Scientist: The target is a Fru family PTS system IIA component from Bacillota: MISRKLIFIRQSFQNRLAVIDFIAAMADKAGMLHDQQKFIATVLDREADISTSIGYGIAIPHGKTDAVKEAFIAYVNVKEAFEWDNITKDRVKAIFLIGVPEKHTNKLHLKAISEISKKLINNSFREELFRCQTEKEAFKLLNSINKKL

The starting design is a 72-residue minibinder: SRAIRKTERMIKEARRMLKEIEAAGGDDKEAYKELRKVLREIMNLIRKYRASASDTFFKLELEAMAIYIQVP

Where do they meet?

Colleague: The structures and binding effects discussed here are all predictions, not measurements. Binder helix 3 lies across a largely hydrophobic target surface that includes Ile54, Tyr56, Ile60, Ile113 and Leu120, and ends near target Arg46 and Lys64. Helix 2 faces target Asp49 and the loop from Ile50 to Ser53.

Scientist: Is the binder with p.Asp55Pro predicted to bind less or more avidly than the starting design?

Colleague: Equally avidly, so the starting design stays. Binder Asp55, early in helix 3, hydrogen-bonds to target Tyr56, which proline only grazes. That bond appears dispensable.

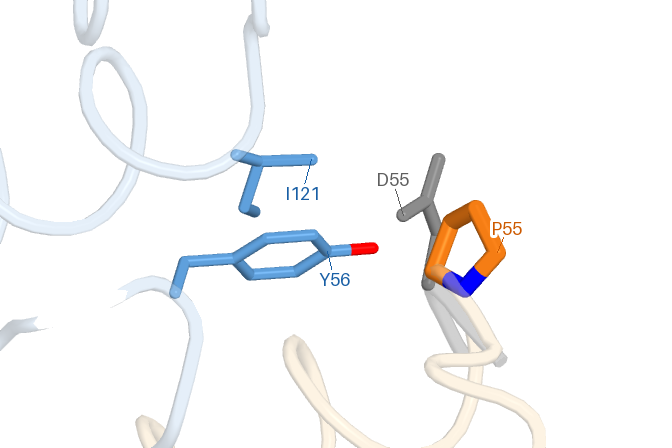
Binder p.Asp55Pro near target Tyr56 and Ile121, with the old side chain gray, the new one orange and target residues blue. Only one of the repeated predictions is pictured each time, with dashes for its possible hydrogen bonds; the discussion ignores those that don't recur across predictions.

Scientist: Would p.Ser54Pro with p.Gln70Tyr be a step backward?

Colleague: No, a predicted step forward, and this becomes the best design so far. Binder residue 54 brushes target Tyr56 either way. At the other end of helix 3, Tyr70 gives up glutamine's hydrogen bond to target Lys107, keeps the contacts with target Lys64 and Leu110, and adds packing against target Val100 and His104. The ring may cover that patch better, and proline may suit the helix start, but neither can be credited alone.

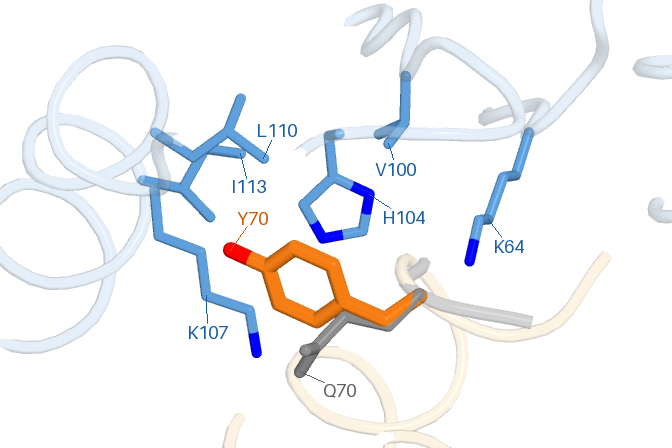
Binder p.Gln70Tyr among target Lys64, Val100, His104, Lys107 and Leu110.

Scientist: Does the p.Phe58Tyr design lose affinity?

Colleague: No, predicted affinity is preserved, and phenylalanine stays. Binder Phe58 in helix 3 rests on target Ile54, Gly55, Tyr56 and Arg126. Tyrosine keeps these, reaches target Leu120 and Ile121, and hydrogen-bonds to the Leu120 backbone. The ring they share probably does the useful work.

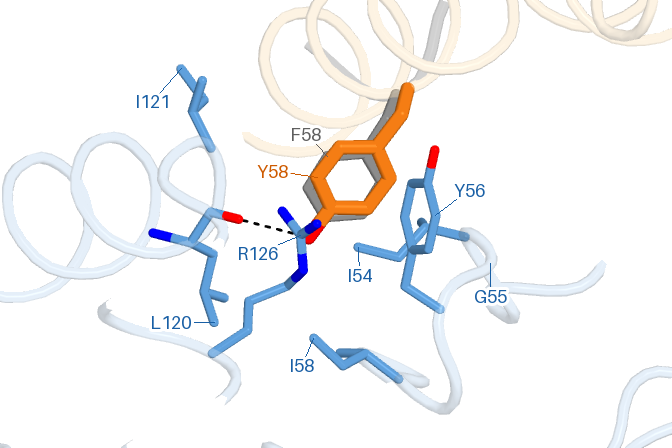
Binder p.Phe58Tyr with target Ile54, Tyr56, Leu120, Ile121 and Arg126.

Scientist: Is binding gained or reduced with p.Arg47Pro?

Colleague: Reduced, in the prediction, so the mutation is dropped. Binder Arg47 in helix 2 hydrogen-bonds to the backbone of target Ser51 and Ser53, while proline makes no lasting contact. The cause could be those lost bonds or a disturbed helix, since proline lacks the backbone amide hydrogen that a helix uses.

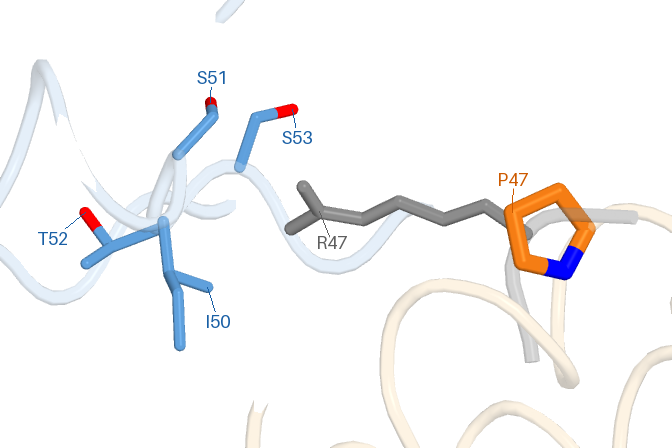
Binder p.Arg47Pro beside target Ile50, Ser51, Thr52 and Ser53.

Scientist: Say p.Met65Tyr and p.Tyr68Gln go in together. Gain, loss, or no real change?

Colleague: A predicted loss, and neither is kept. In helix 3, binder Met65 sits against target Thr52, Ile54 and Ile60; tyrosine adds target His62 and a hydrogen bond to the target Ser51 backbone. Binder Gln68 hydrogen-bonds to target Arg46 but loses Tyr68's packing on target Arg46 and Ile50 and its bond to Asp49. Crowding at 65 or lost contact at 68 could be responsible.

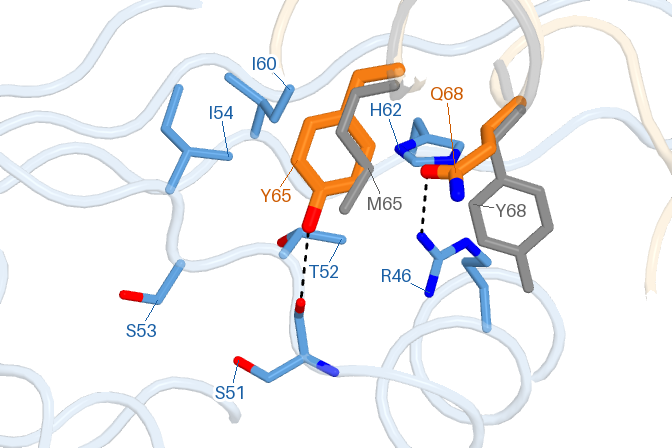
Binder p.Met65Tyr and p.Tyr68Gln with target Arg46, Ser51, Thr52, Ile54, Ile60 and His62.

Scientist: What's the predicted effect of p.Arg47Ser on binding?

Colleague: Neutral, so arginine remains. Like proline, serine loses the bonds to target Ser51 and Ser53 and holds no steady contact. That suggests proline's penalty comes from its effect on helix 2.

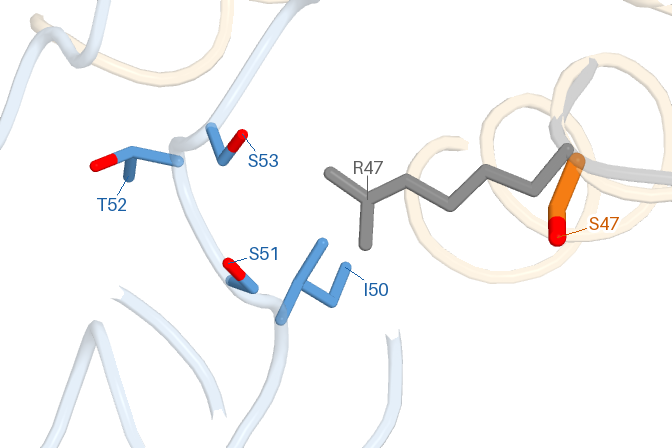
Binder p.Arg47Ser beside target Ile50, Ser51, Thr52 and Ser53.

Scientist: Does the p.Phe58Glu design bind less or more avidly than the best design so far?

Colleague: Far less avidly, by prediction, so Phe58 stays. Glutamate still touches target Tyr56 but loses target Ile54, Gly55 and Arg126. It probably leaves a hydrophobic patch poorly covered while placing a charge where shedding water is costly.

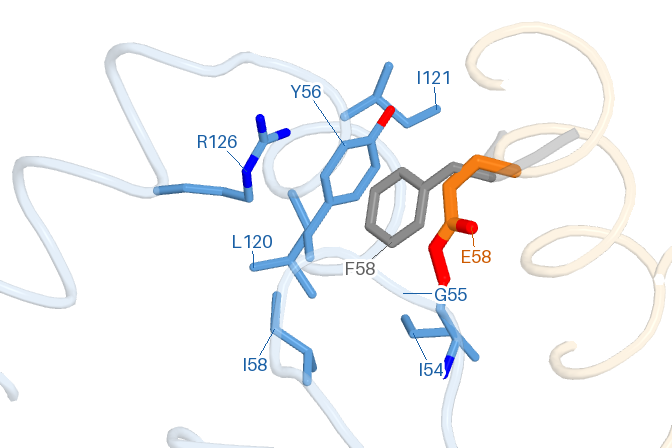
Binder p.Phe58Glu with target Ile54, Gly55, Tyr56 and Arg126.

Scientist: Would p.Glu61Ala set the binder back?

Colleague: No, it is a predicted step forward and becomes the best design so far. Both side chains touch target Ile54 from helix 3, but alanine does so without bringing a carboxylate to a nonpolar neighbour, which may explain the gain. Other contacts shift too: binder Arg36 gains a salt bridge to target Asp49, while binder Tyr68 loses its hydrogen bond to that residue.

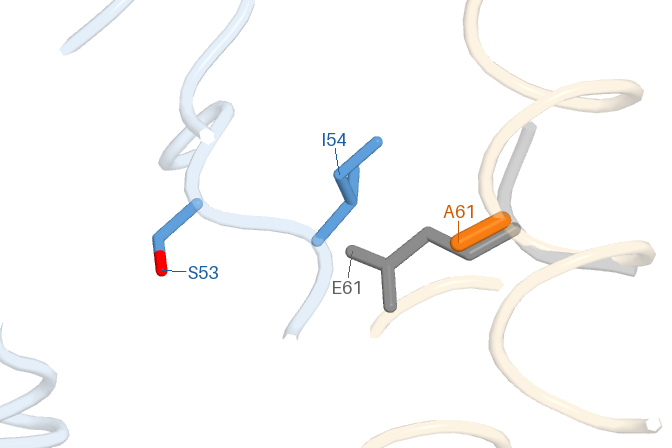
Binder p.Glu61Ala next to target Ser53 and Ile54.

Scientist: Does a design with p.Pro54Val and p.Tyr68Glu lose affinity?

Colleague: No, computed affinity holds, though neither mutation is carried forward. Binder Val54 sits more firmly against target Tyr56. Binder Glu68 forms a salt bridge with target Arg46, but loses tyrosine's backbone hydrogen bonds with that residue and its contact with target Ile50. These gains and losses may offset each other.

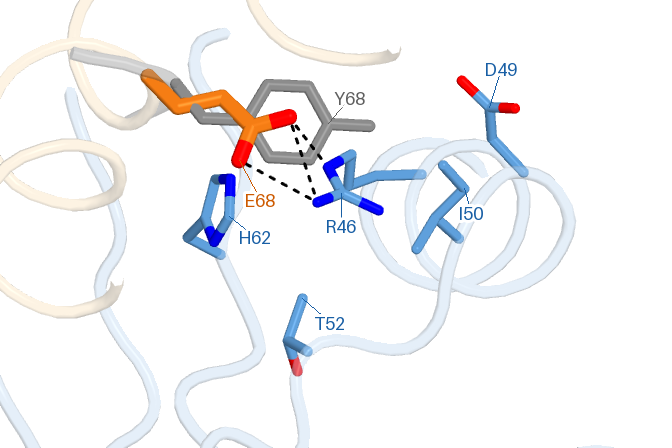
Binder p.Tyr68Glu among target Arg46, Asp49, Ile50 and His62.

Scientist: Is binding gained or reduced with p.Arg40Glu?

Colleague: Neither; predicted binding is unchanged, and Arg40 stays. Reversing this helix 2 charge removes the salt bridges from binder Arg40 and Arg36 to target Asp49, while contact with target Ile50 persists. Those bridges seem to add little, perhaps because water competes for the charges.

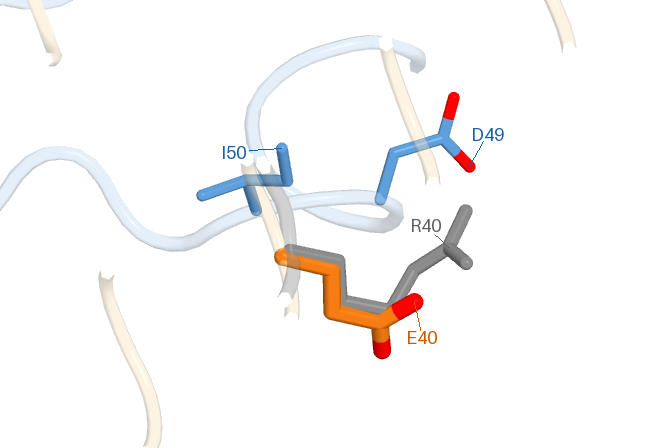
Binder p.Arg40Glu facing target Asp49 and Ile50.

Scientist: Suppose the binder carries p.Tyr68Leu. Gain, loss, or no real change?

Colleague: A predicted gain, making this the best design so far. Leucine keeps the packing against target Arg46, Ile50 and His62, and its backbone still bonds to Arg46, though tyrosine's side-chain hydrogen bond goes. Binder Met65 regains target Ile54, and the backbone of binder Pro72 bonds to target Arg46. A smaller residue may let the end of helix 3 settle better.

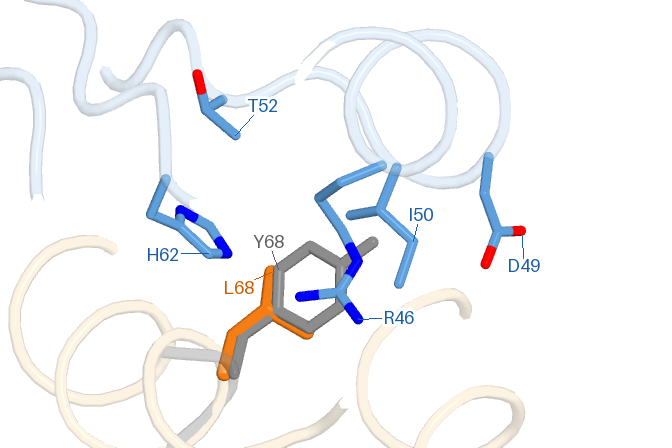
Binder p.Tyr68Leu among target Arg46, Asp49, Ile50 and His62.

Scientist: What effect is expected from p.Arg47His?

Colleague: Neutral, and it is not kept. Histidine retains the bond to the target Ser53 backbone and the contact with target Thr88, but lets go of target Ser51. As with serine, arginine's full reach seems unnecessary.

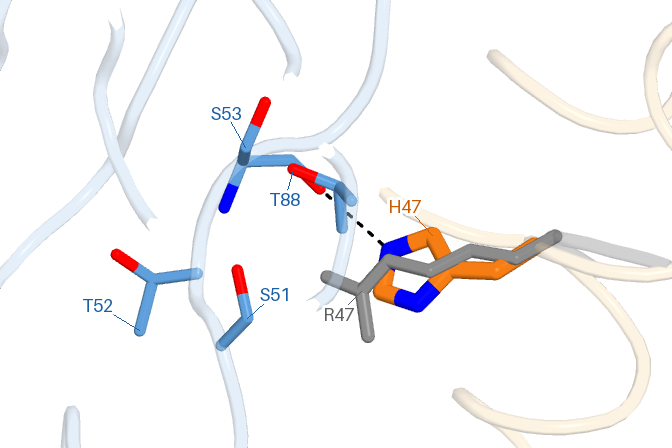
Binder p.Arg47His near target Ser51, Ser53 and Thr88.

Scientist: With p.Pro54Phe, does the binder hold the target less or more avidly?

Colleague: Equally avidly, as modelled, so proline stays. Phenylalanine lies against target Gly55 and Tyr56, where proline makes only a glancing contact, but binder Asp55 loses its backbone hydrogen bond to target Tyr56. Extra bulk here brings no evident benefit.

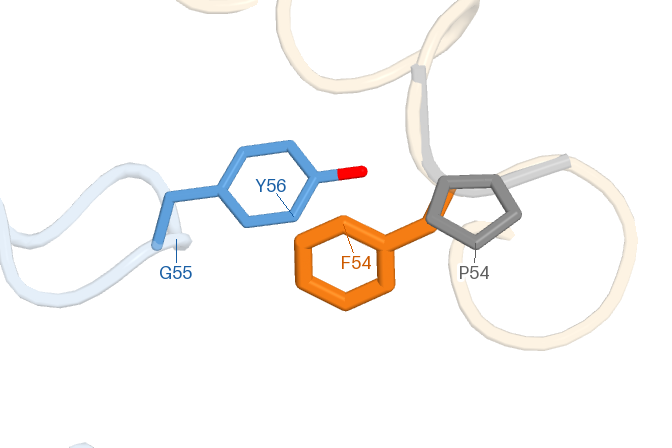
Binder p.Pro54Phe beside target Gly55 and Tyr56.

Scientist: Would p.Arg40Lys be a step backward?

Colleague: No, the prediction is more like standing still, and arginine remains. Lysine preserves the positive charge, the salt bridge to target Asp49 and the contact with target Ile50, at a position that tolerates even charge reversal.

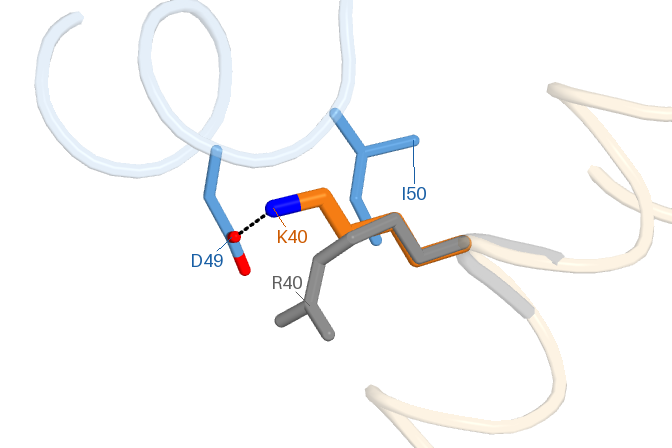
Binder p.Arg40Lys facing target Asp49 and Ile50.

Scientist: Does p.Met43Phe cost any affinity?

Colleague: No, predicted affinity is preserved, and methionine stays. Either hydrophobic side chain reaches from helix 2 to target Ile50. The ring finds no new partner, while binder Arg47 loses its bond to target Ser53 and binder Met65 loses touch with target Ile54.

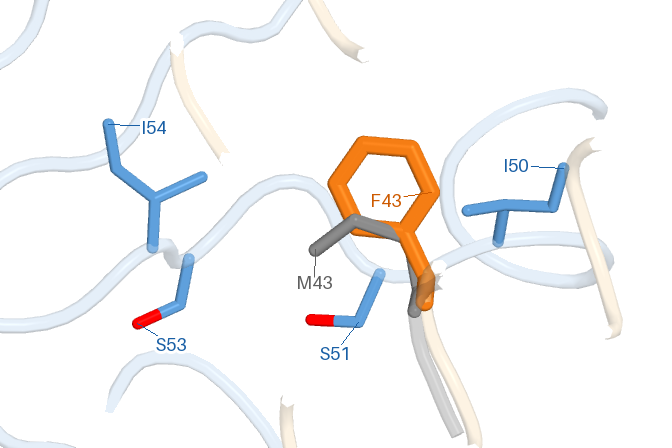
Binder p.Met43Phe with target Ile50, Ser51, Ser53 and Ile54.

Scientist: Does binding rise or fall with p.Ala23Glu?

Colleague: Neither, by prediction, so alanine stays. This helix 1 position has no stable contact with the target as either residue, which probably explains its indifference to charge.

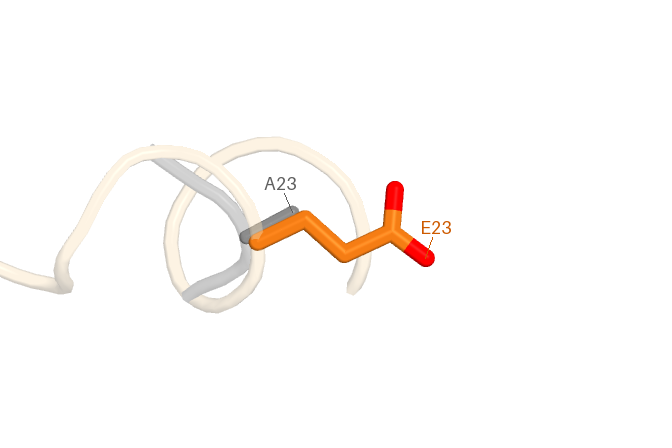
Binder p.Ala23Glu, with no target residue close enough to be drawn.

Scientist: Say p.Arg47His is combined with p.Leu68Ser. Gain, loss, or no real change?

Colleague: No real change is predicted, and neither is adopted. Binder His47 touches target Ser51 and Thr88 and bonds to the Ser53 backbone. Binder Ser68 gives up packing on target Arg46 and Ile50 but adds hydrogen bonds to target Arg46 and His62. Polar contacts may compensate, so position 68 apparently need not be hydrophobic.

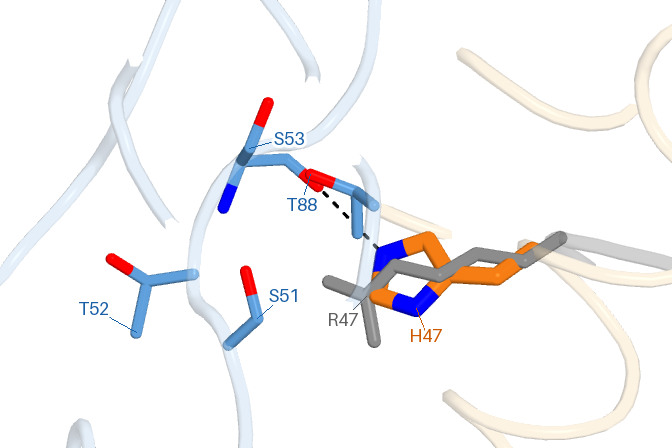
Binder p.Arg47His near target Ser51, Thr52, Ser53 and Thr88.

Scientist: What's the computed effect of p.Tyr32Gln with p.Phe58Tyr?

Colleague: Neutral, so the best design so far stands. Binder Tyr32 in helix 2 only skims target Lys64, and glutamine has no steady contact. Binder Tyr58 keeps all of phenylalanine's packing and again bonds to the target Leu120 backbone, consistent with either ring fitting there.

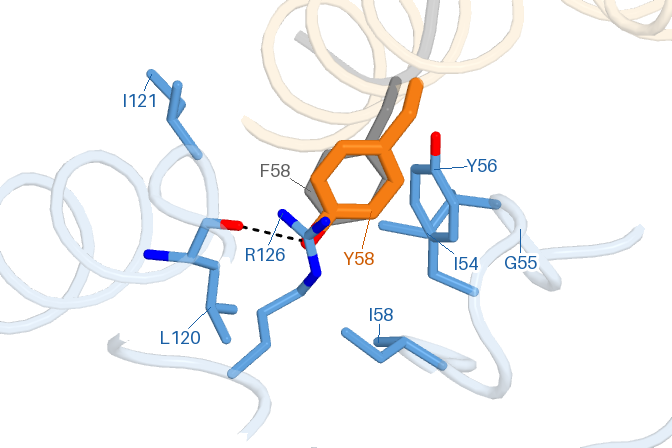
Binder p.Phe58Tyr with target Ile54, Tyr56, Ile58, Leu120 and Arg126.

Scientist: Does a design with p.Arg50Trp and p.Tyr70Leu bind less or more avidly?

Colleague: Equally avidly in the prediction, and neither is retained. In helix 2, binder Trp50 trades a salt bridge with target Asp90 for packing against target Gly55 and Tyr56. Binder Leu70 keeps target Lys64 and Leu110 but loses target Val100 and His104. The two effects may cancel, or both may be small.

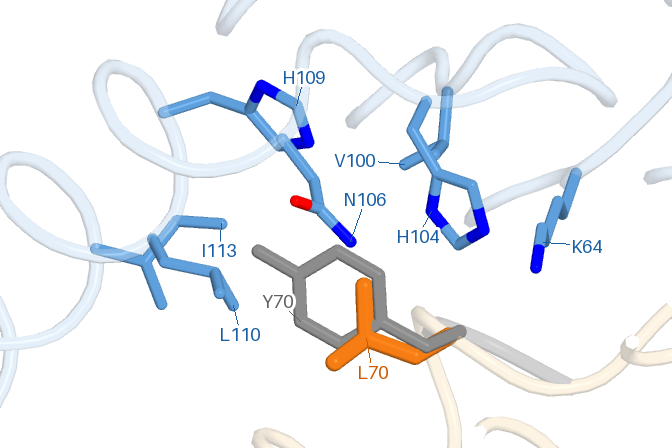
Binder p.Tyr70Leu among target Lys64, Val100, His104 and Leu110.

Scientist: Which design is best overall?

Colleague: The one carrying p.Ser54Pro, p.Glu61Ala, p.Tyr68Leu and p.Gln70Tyr. It is predicted to bind far better than the starting design, and its interface is modelled with confidence. Its sequence is: SRAIRKTERMIKEARRMLKEIEAAGGDDKEAYKELRKVLREIMNLIRKYRASAPDTFFKLALEAMAILIYVP

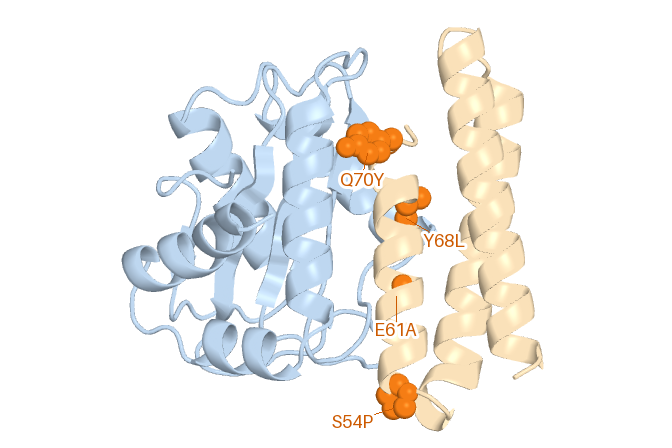
The whole final complex, with the target pale blue, the binder pale orange and side chains that differ from the start as orange spheres.

Scientist: What does this target want from a binder?

Colleague: The predictions favor a largely nonpolar face on helix 3. That means an aromatic ring at binder position 58, over target Ile54, Gly55 and Tyr56, and a small, uncharged alanine at 61. At 68 they prefer leucine to tyrosine, with serine tolerated alongside His47. Pro54 and Tyr70 are favored as a pair. Binder Leu62, Met65 and Ile69 complete the hydrophobic face, though no design tests them individually.

Helix 2 is more forgiving: binder position 40 accepts either charge, 43 takes methionine or phenylalanine, and 47 takes arginine, histidine or serine. The predictions argue against glutamate at 58 above all, and also against proline at 47 and the pairing of Tyr65 with Gln68. They tend to favor a good nonpolar fit over extra hydrogen bonds or salt bridges.